# Design review: a minibinder for A-type ATP synthase subunit F

The target is subunit F of an A-type ATP synthase from the DPANN group of archaea.

Target sequence: MYNIATFGSDKFTLGFNLCGIKESFVVSGRDEANKTAKELLSNKEIGLVIIEAEVFNNLKADIKDKTLTTVSPIFVVLKEKDQKDDSLRLMIKKAIGIDLLNEEEKER

Starting binder sequence, the first parent sequence: SIRKELEELKELLKAMKGKTFEQKKLILNYAFQKGYVVPQIVAEEPTEELIKEGKEVISVLQDILNNVMNN

Here is the predicted structure of the unmutated complex.
């Protein structure tokens, strides 16, 4: 079993915490974000870090690159409510053969 | 609805069988983006029912992560 942690603002982490993700890394500002990201990169007990896009964008380039290439923990960058990307759905469908558009398929 | 999102996440978990690590990482990323709306709903109105549904969603996301990491 691998732990999930959240990494972002108070607002970002609250909902995940209420839903059972107890490891929350709340930061504000660039310096705190970079310091925390370094700590997370060396944490062997966390399997996945859910990181808020604004916090990710505050990371130094070398730290960003490490979070994107590391296999443990895996970093997933999430944007709050401002992007629906149908191209991602199509790319997933083409790359791995999963049909996520059930209604459109049934309506042929 | 949260129930519809939950069922779609369960289908993603089933679809991970036989996939490569890189393909599983793509599924994981998509699953978390898709499931993110649920914690946001819970944070806005943390009723006992919505928290319960949110925990079900997180449980499935945890299963997807475990699948990626155990392969």
């Amino acid at each position: 079993m691998y732990n999930i942690a959240t990494f972002g603002s108070d607002k970002f982490t609250l909902g995940f915490n209420l839903c059972g993700i107890k490891e929350s890394f709340v930061v504000s500002g660039r310096d705190e974000a970079n310091k925390t990201a370094k700590e997370l990169l060396s944490n062997k007990e966390i399997g996945l870090v859910i990181i808020e896009a604004e916090v990710f964008n505050n990371l130094k380039a070398d730290i960003k690159d490490k979070t994107l290439t590391t296999v443990s923990p895996i970093f997933v960058v999430l944007k709050e409510k401002d992007q629906k990307d149908d191209s991602l759905r199509l790319m997933i469908k083409k790359a791995i053969g999963i049909d996520l558009l059930n209604e459109e398929e049934k309506e042929r | 609805s949260i129930r519809k999102e939950l069922e779609e996440l369960k289908e993603l978990l089933k679809a991970m069988k036989g996939k490569t690590f890189e393909q599983k990482k793509l599924i994981l990323n998509y699953a978390f983006q898709k499931g993110y709306v649920v914690p946001q709903i819970v944070a806005e109105e943390p009723t006992e029912e919505l928290i319960k549904e949110g925990k079900e969603v997180i449980s499935v996301l945890q299963d997807i992560l475990n699948n990626v990491m155990n392969n």

The structures below are computed models, and every effect on binding is a computed estimate that no experiment has tested.

1. The first candidate carried A to R at position 43, in the binder's second helix. The change seemed to do nothing for predicted binding, and the parent sequence stayed as it was. A43 had rested against the target's L14. R43 kept that contact, reached the target's K11 and the backbone beside it, and formed a salt bridge with the target's E80. It also sat close to the like charge of K11, which may have offset the gain. Elsewhere, binder Q23 lost its hydrogen bond to the backbone of the target's A95.

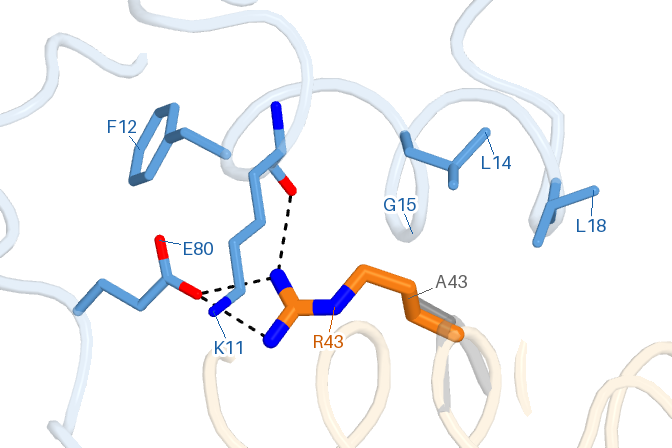
A to R at position 43, with the old side chain gray, the new one orange and target residues including K11, L14 and E80 in blue. In every panel, a dashed line is a polar contact in that particular model; a bond that most other predictions lack is treated as absent in the text.

2. The next candidate changed L to K at position 28, in the middle of helix 2. Carrying K28, the binder was probably a much weaker binder than the parent sequence, by prediction, and the change was dropped. L28 had been buried against the target's L48 and I74. K28 still lay along I74 and reached V76, but it lost L48. A likely reason is that a charged side chain is poorly suited to such greasy surroundings. Binder residues K19, Q23 and F32 each lost a contact as well.

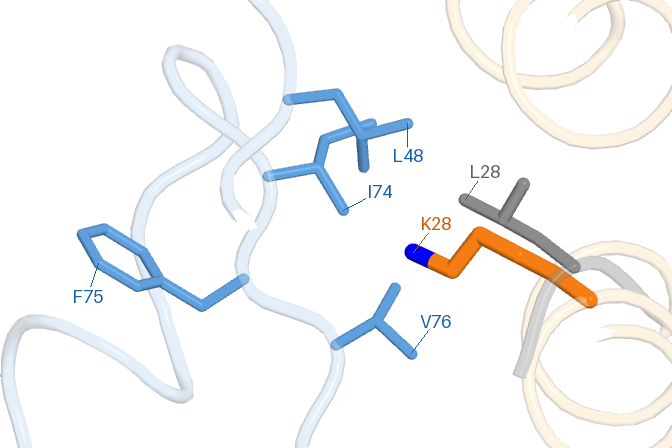
L to K at position 28, beside the target's L48, I74 and V76.

3. Two changes came together here: P to D at position 39, near the end of helix 2, and E to D at position 44. Once they were introduced, the binder became, in the prediction, neither a tighter nor a weaker binder, so neither was kept. P39 had touched the target's G15 and F16; D39 held on to F16 only. Position 44 had no steady contact in either form. Binder Y36 also lost its contact with F16. The contacts alone would suggest a small loss, and they do not explain why none was predicted.

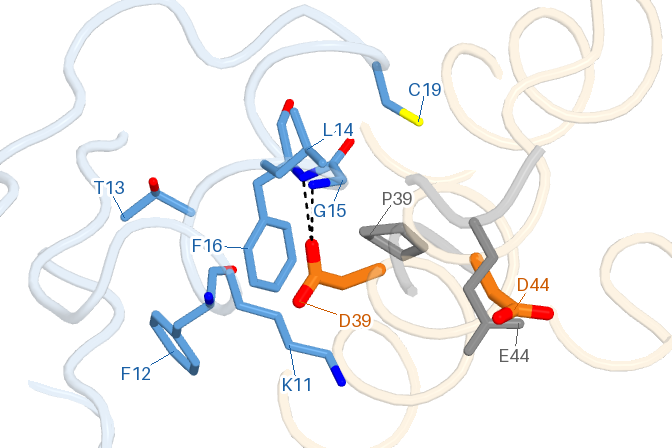
P to D at position 39 and E to D at position 44, near the target's L14, G15 and F16.

4. This candidate paired L to V at position 28 with Y to N at position 30, both in helix 2. Together the changes seemed to hurt predicted binding badly, and the parent sequence was retained. V28 kept only a faint contact with the target's L48 and lost I74. Y30 had covered the target's L88, R89 and I92, while N30 reached I92 alone. Both new side chains are smaller, so lost hydrophobic coverage is the probable cause, though the pair cannot show which change mattered more. A new contact between binder M69 and the target's S72 did not make up for it.

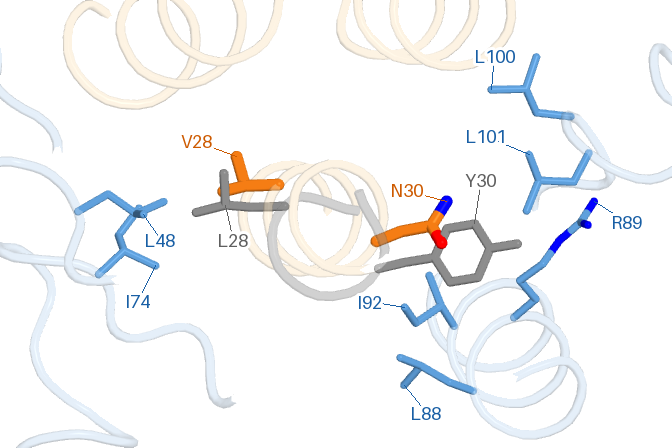
L to V at position 28 and Y to N at position 30, with the target's L48, I74, L88, R89 and I92.

5. Y to E at position 30 was tried alongside L to V at position 65, in helix 3. Carrying both, the binder was probably a weaker binder than the parent sequence, according to the model, and neither change went forward. E30 had no steady contact with the target, where Y30 had met L88, R89 and I92. V65 kept the target's I4 and L48 but lost Y2 and G47. The binder also settled in a shifted position, and L12, K19 and Q23 lost contacts. Swapping an aromatic ring for a negative charge may have contributed, but the two changes cannot be separated.

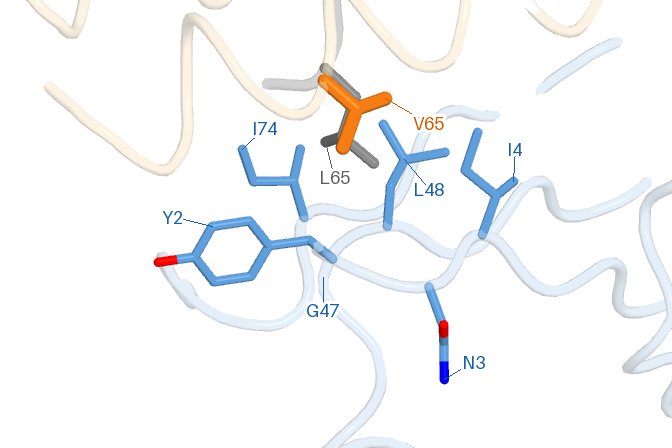
L to V at position 65, near the target's Y2, I4, G47 and L48.

6. A single change followed: A to W at position 15, in helix 1. Once it was introduced, the binder became, by prediction, neither a tighter nor a weaker binder, and A15 was kept. A15 had touched the target's I98, and W15 touched the same residue and no other. The extra bulk apparently found nothing new to cover.

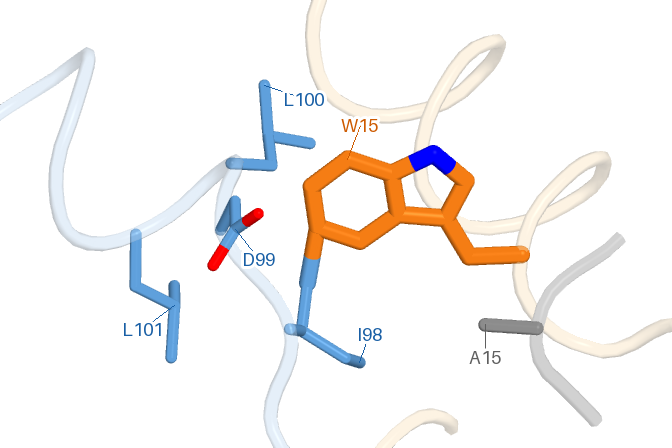
A to W at position 15, with the target's I98 and neighbouring residues D99, L100 and L101.

7. The next candidate combined Q to E at position 23 with Q to I at position 40, both in helix 2. The pair seemed to hurt predicted binding, and the parent sequence stood. The side chain of Q23 had hydrogen-bonded to the backbone of the target's A95 and lain against I96; E23 only grazed A95. Position 40 made the same faint contact with the target's E80 before and after. Binder Y36 lost F12 and F16, while Y30 gained L101. The lost hydrogen bond at position 23 is a plausible contributor, but Q40I was never tested apart from it.

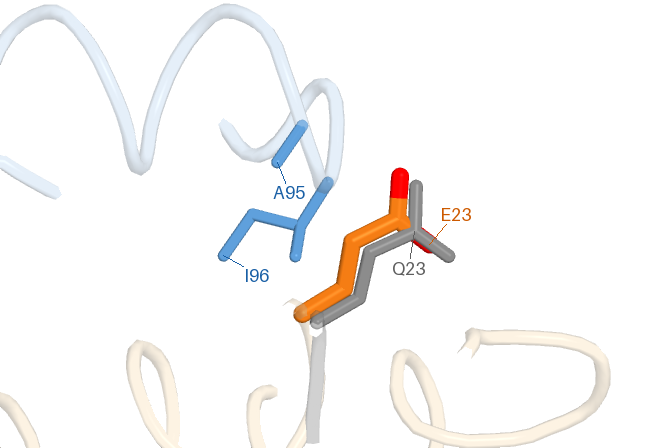
Q to E at position 23, beside the target's A95 and I96.

8. Here N became Q at position 29, in helix 2. Carrying Q29, the binder was probably a stronger binder than the parent sequence, in the model's estimate. The change was kept, and the sequence with Q29 became the new parent. N29 had made only slight contact with the target's V76. The side chain of Q29, longer but still polar, hydrogen-bonded to the backbone of V77, and that added bond probably accounts for the gain.

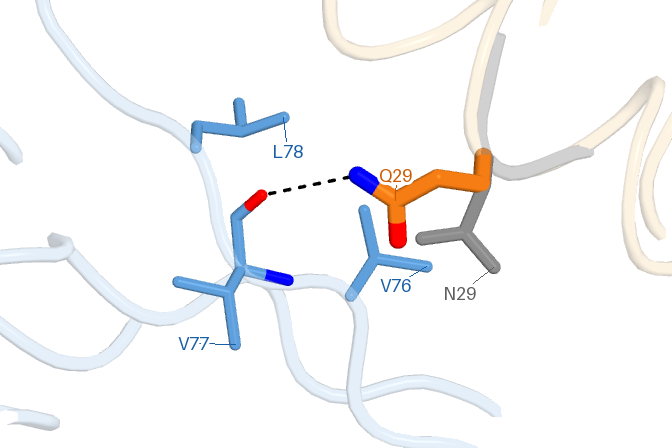
N to Q at position 29, with the target's V76, V77 and L78.

9. With Q29 in place, E to Q at position 11 in helix 1 was tried together with K to E at position 55 in helix 3. Once both were introduced, the binder became neither a tighter nor a weaker binder in the prediction, and neither was carried forward. E11 had brushed the target's L100, and Q11 made no steady contact. K55 and E55 both rested on the target's C19. Reversing the charge at position 55 seemingly mattered little there.

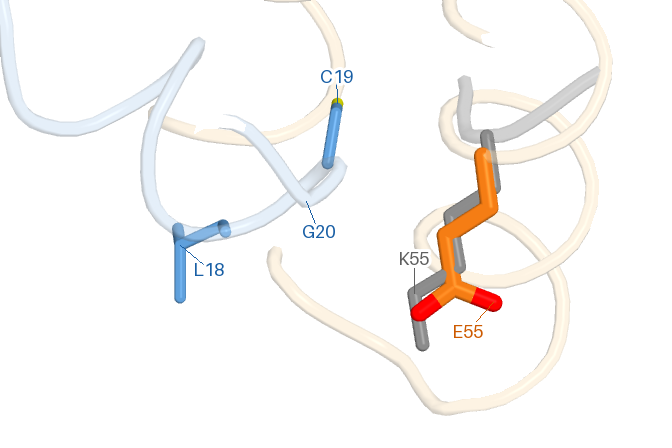
K to E at position 55, near the target's L18, C19 and G20.

10. Position 28 came up again, this time with L to D alone. The change seemed to hurt predicted binding severely, and L28 was kept. In the current parent, L28 lay against the target's I74 and V76; D28 barely met I74. The binder's placement shifted, costing I27 its contact with I96 and Q29 its hydrogen bond to the backbone of V77. Q33 exchanged a hydrogen bond to the backbone of K79 for one to that of V77. A short, charged side chain is probably a poor replacement for leucine among hydrophobic residues.

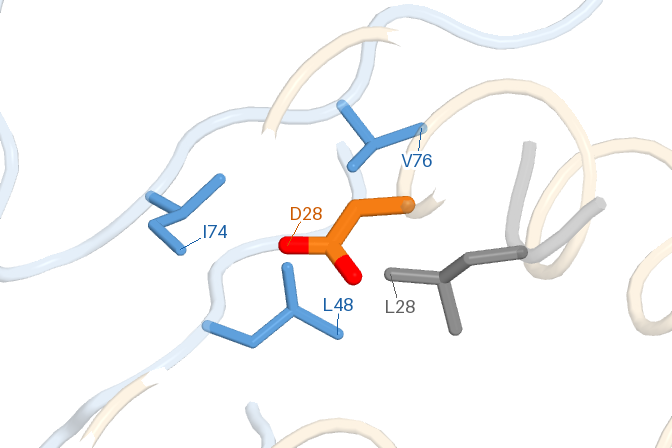
L to D at position 28, with the target's L48, I74 and V76.

11. Q to W at position 33, also in helix 2, was the only change in this candidate. Carrying W33, the binder was probably a weaker binder than the parent sequence, as modelled, and Q33 remained. Q33 had touched the target's L78 and hydrogen-bonded through its side chain to the backbone of K79. W33 kept L78 but lost that bond. The contacts of Q29 with V77, I58 with F16 and N70 with Y2 disappeared too. Tryptophan's bulk apparently did not repay the lost polar contacts.

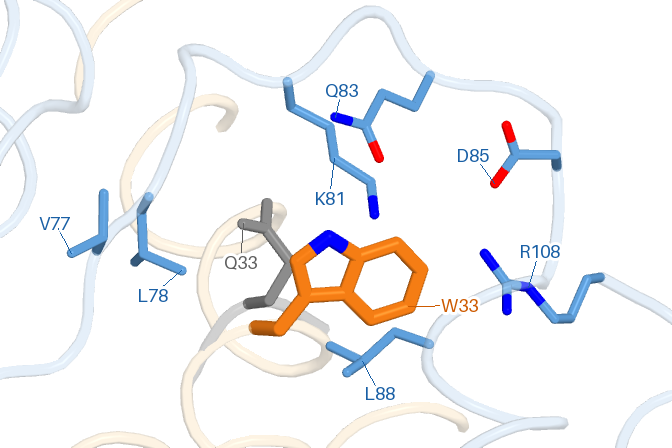
Q to W at position 33, among target residues including V77, L78 and L88.

12. Position 55 was revisited with K to R. Once R55 was introduced, the binder became, by prediction, neither a tighter nor a weaker binder, and K55 stayed. Both side chains rested on the target's C19, and that of R55 also hydrogen-bonded to the backbone of L18. The contacts do not explain why this extra bond brought no predicted benefit.

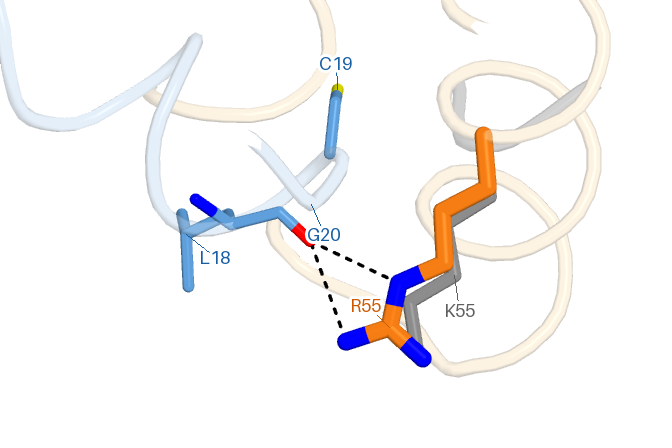
K to R at position 55, with the target's L18, C19 and G20.

13. F to Y at position 32, in helix 2, came with Q to V at position 62, in helix 3. The pair seemed to hurt predicted binding severely, and both were dropped. F32 had been surrounded by the target's L48, I50 and V76. Q62 had touched M1 and I4, with its side chain hydrogen-bonded to the backbone of Y2. The model could not place the changed binder reliably, so its new contacts cannot be read. Added polarity at 32 and lost polarity at 62 are both possible causes, and nothing here separates them.

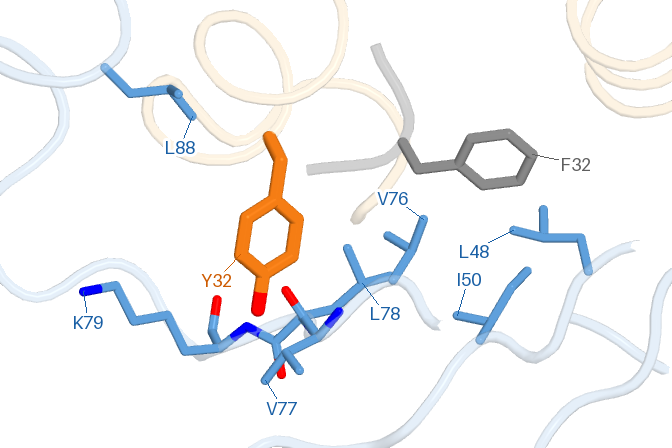
F to Y at position 32, with the variant laid onto the earlier design's pose near the target's L48, I50 and V76.

14. The same phenylalanine was then changed alone, F to K at position 32. Carrying K32, the binder was probably a far weaker binder than the parent sequence, on the model's reckoning, so F32 was retained. Again the prediction gave no dependable placement, leaving no new contacts to compare with the old ones to L48, I50 and V76. Placing a positive charge among those hydrophobic target residues is the likeliest problem.

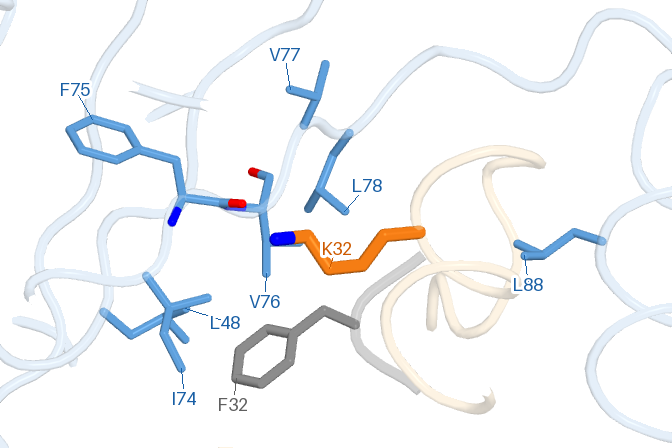
F to K at position 32, with the variant laid onto the earlier design's pose near the target's L48, I74 and V76.

15. This candidate tested Q to V at position 29. Once V29 was introduced, the binder became a weaker binder in the prediction, and Q29 was kept. V29 lay against the target's V76, but it could not replace the side-chain hydrogen bond that Q29 made to the backbone of V77. That loss is the probable reason. Binder F21 and K25 gained hydrophobic contacts with the target's V71 and I74, while Y36 lost F12 and I58 lost F16.

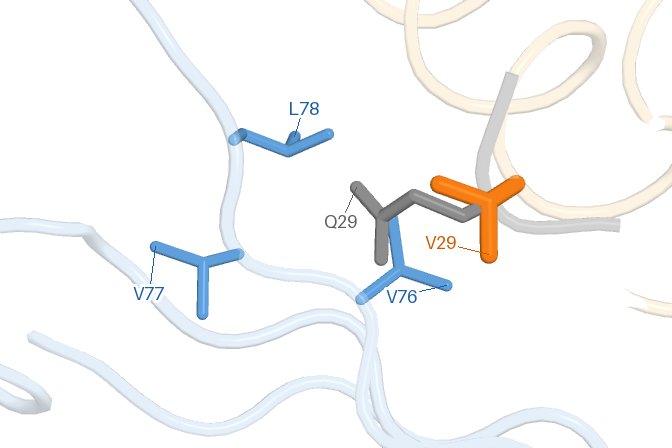
Q to V at position 29, with the target's V76, V77 and L78.

16. Q to M at position 29 was joined by K to Y at position 55. Together they seemed to hurt predicted binding, and neither was carried forward. M29 only skimmed the target's F75 and V76, without the hydrogen bond to V77. Y55 kept C19 and added G20. Q33 and N70 also lost hydrogen bonds to the target, and I58 lost F16, though L65 gained G47. The missing bond at position 29 may again be to blame, but the effect of Y55 remains unknown.

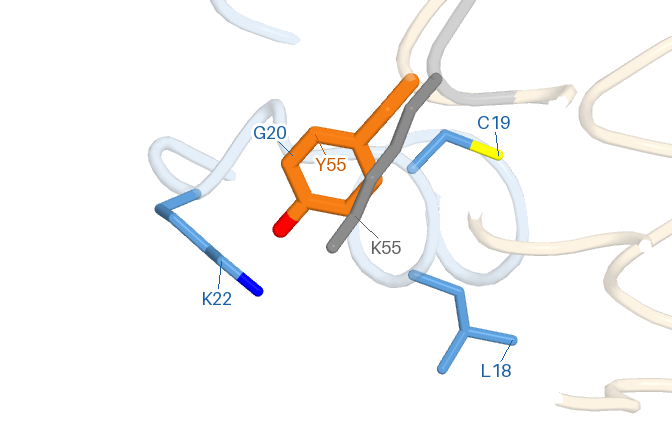
K to Y at position 55, near the target's L18, C19, G20 and K22.

17. F to T at position 32 was combined with G to D at position 54, in helix 3. Carrying both, the binder was probably a much weaker binder than the parent sequence, by the model's estimate, and the parent stood. T32 still met the target's I50 and V76 but lost L48. D54 rested on C19, which G54 had barely reached. Q29 and Q33 lost their hydrogen bonds to the target's backbone, despite new contacts from K25 and L61. Threonine's smaller, more polar side chain probably filled the space poorly, although D54 may have added to the harm.

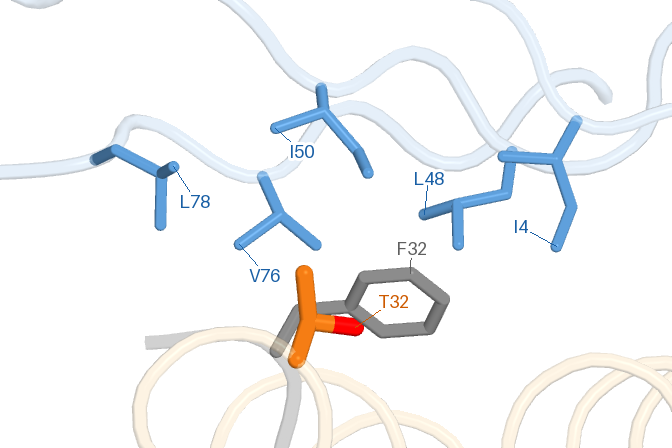
F to T at position 32, with the target's I4, L48, I50, V76 and L78.

18. I to V at position 2, in helix 1, was paired with M to K at position 16, in the loop after that helix. Once both were introduced, the binder became a tighter binder, as predicted, and both were kept. Position 2 had no steady contact before or after. M16 had none either, whereas K16 lay along the target's I96. Nearby, L12 met I98 and L13 met I96, and F21 gained V71; N70 lost its hydrogen bond to Y2. The new contact from K16 may have helped, but the pair leaves the credit unassigned.

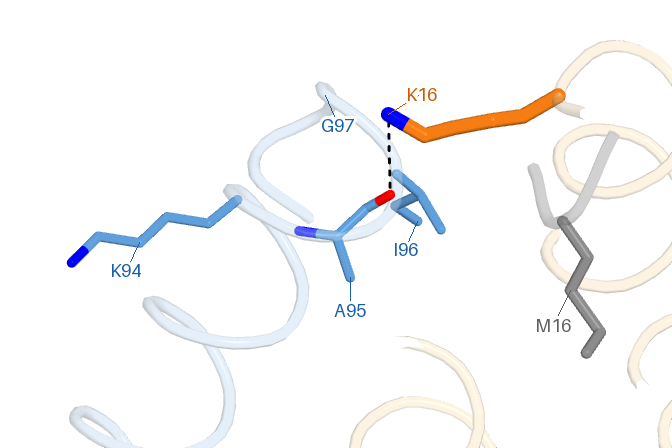
M to K at position 16, with the old binder laid onto the new pose near the target's K94, A95 and I96.

The best predicted design was therefore the starting binder with N29Q, I2V and M16K.

Final binder sequence: SVRKELEELKELLKAKKGKTFEQKKLILQYAFQKGYVVPQIVAEEPTEELIKEGKEVISVLQDILNNVMNN

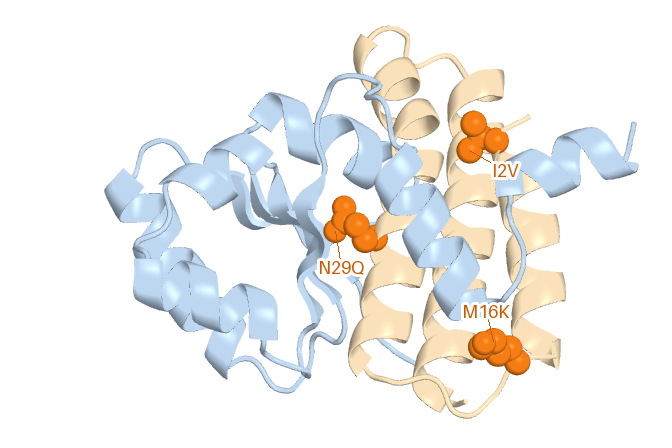
The whole final complex, with the target pale blue, the binder pale orange and the side chains that differ from the start shown as orange spheres.

What this target wants from a binder

The predictions favor a hydrophobic core on helix 2. Positions 28 and 32 face the target's L48, I50, I74 and V76, and every replacement tried there was predicted to be much worse. The single changes to K or D at 28, and to K at 32, make the clearest case against charge. The smaller or more polar V28, Y32 and T32 came with partners, so their evidence is softer. Leucine at 28 and phenylalanine at 32 remain the favored choices.

Beside that core, the predictions favor side chains that can hydrogen-bond to the target's exposed backbone. At 29, glutamine was predicted to beat both asparagine and valine; methionine also lost, but alongside K55Y. At 33, glutamine was preferred to tryptophan. At 23, glutamine looks better than glutamate, with the doubt that Q40I was present too. Tyrosine at 30 appears useful against L88 and I92, although both replacements arrived with other changes.

The edges are more forgiving. Position 15 accepted tryptophan and 43 accepted arginine without predicted gain, and 39 accepted aspartate in a paired change. Position 55 tolerated lysine, arginine or glutamate against C19; tyrosine there is unresolved. Lysine at 16 is worth keeping for its contact with I96, though its benefit was never separated from I2V.

Y36, N66 and M69 also touch the target in the final model, but none was changed, so their preferences are open. The predictions favor protecting the hydrophobic core and the backbone hydrogen bonds first, avoiding charge in that core, and not expecting extra bulk or an extra contact at the rim to improve binding by itself.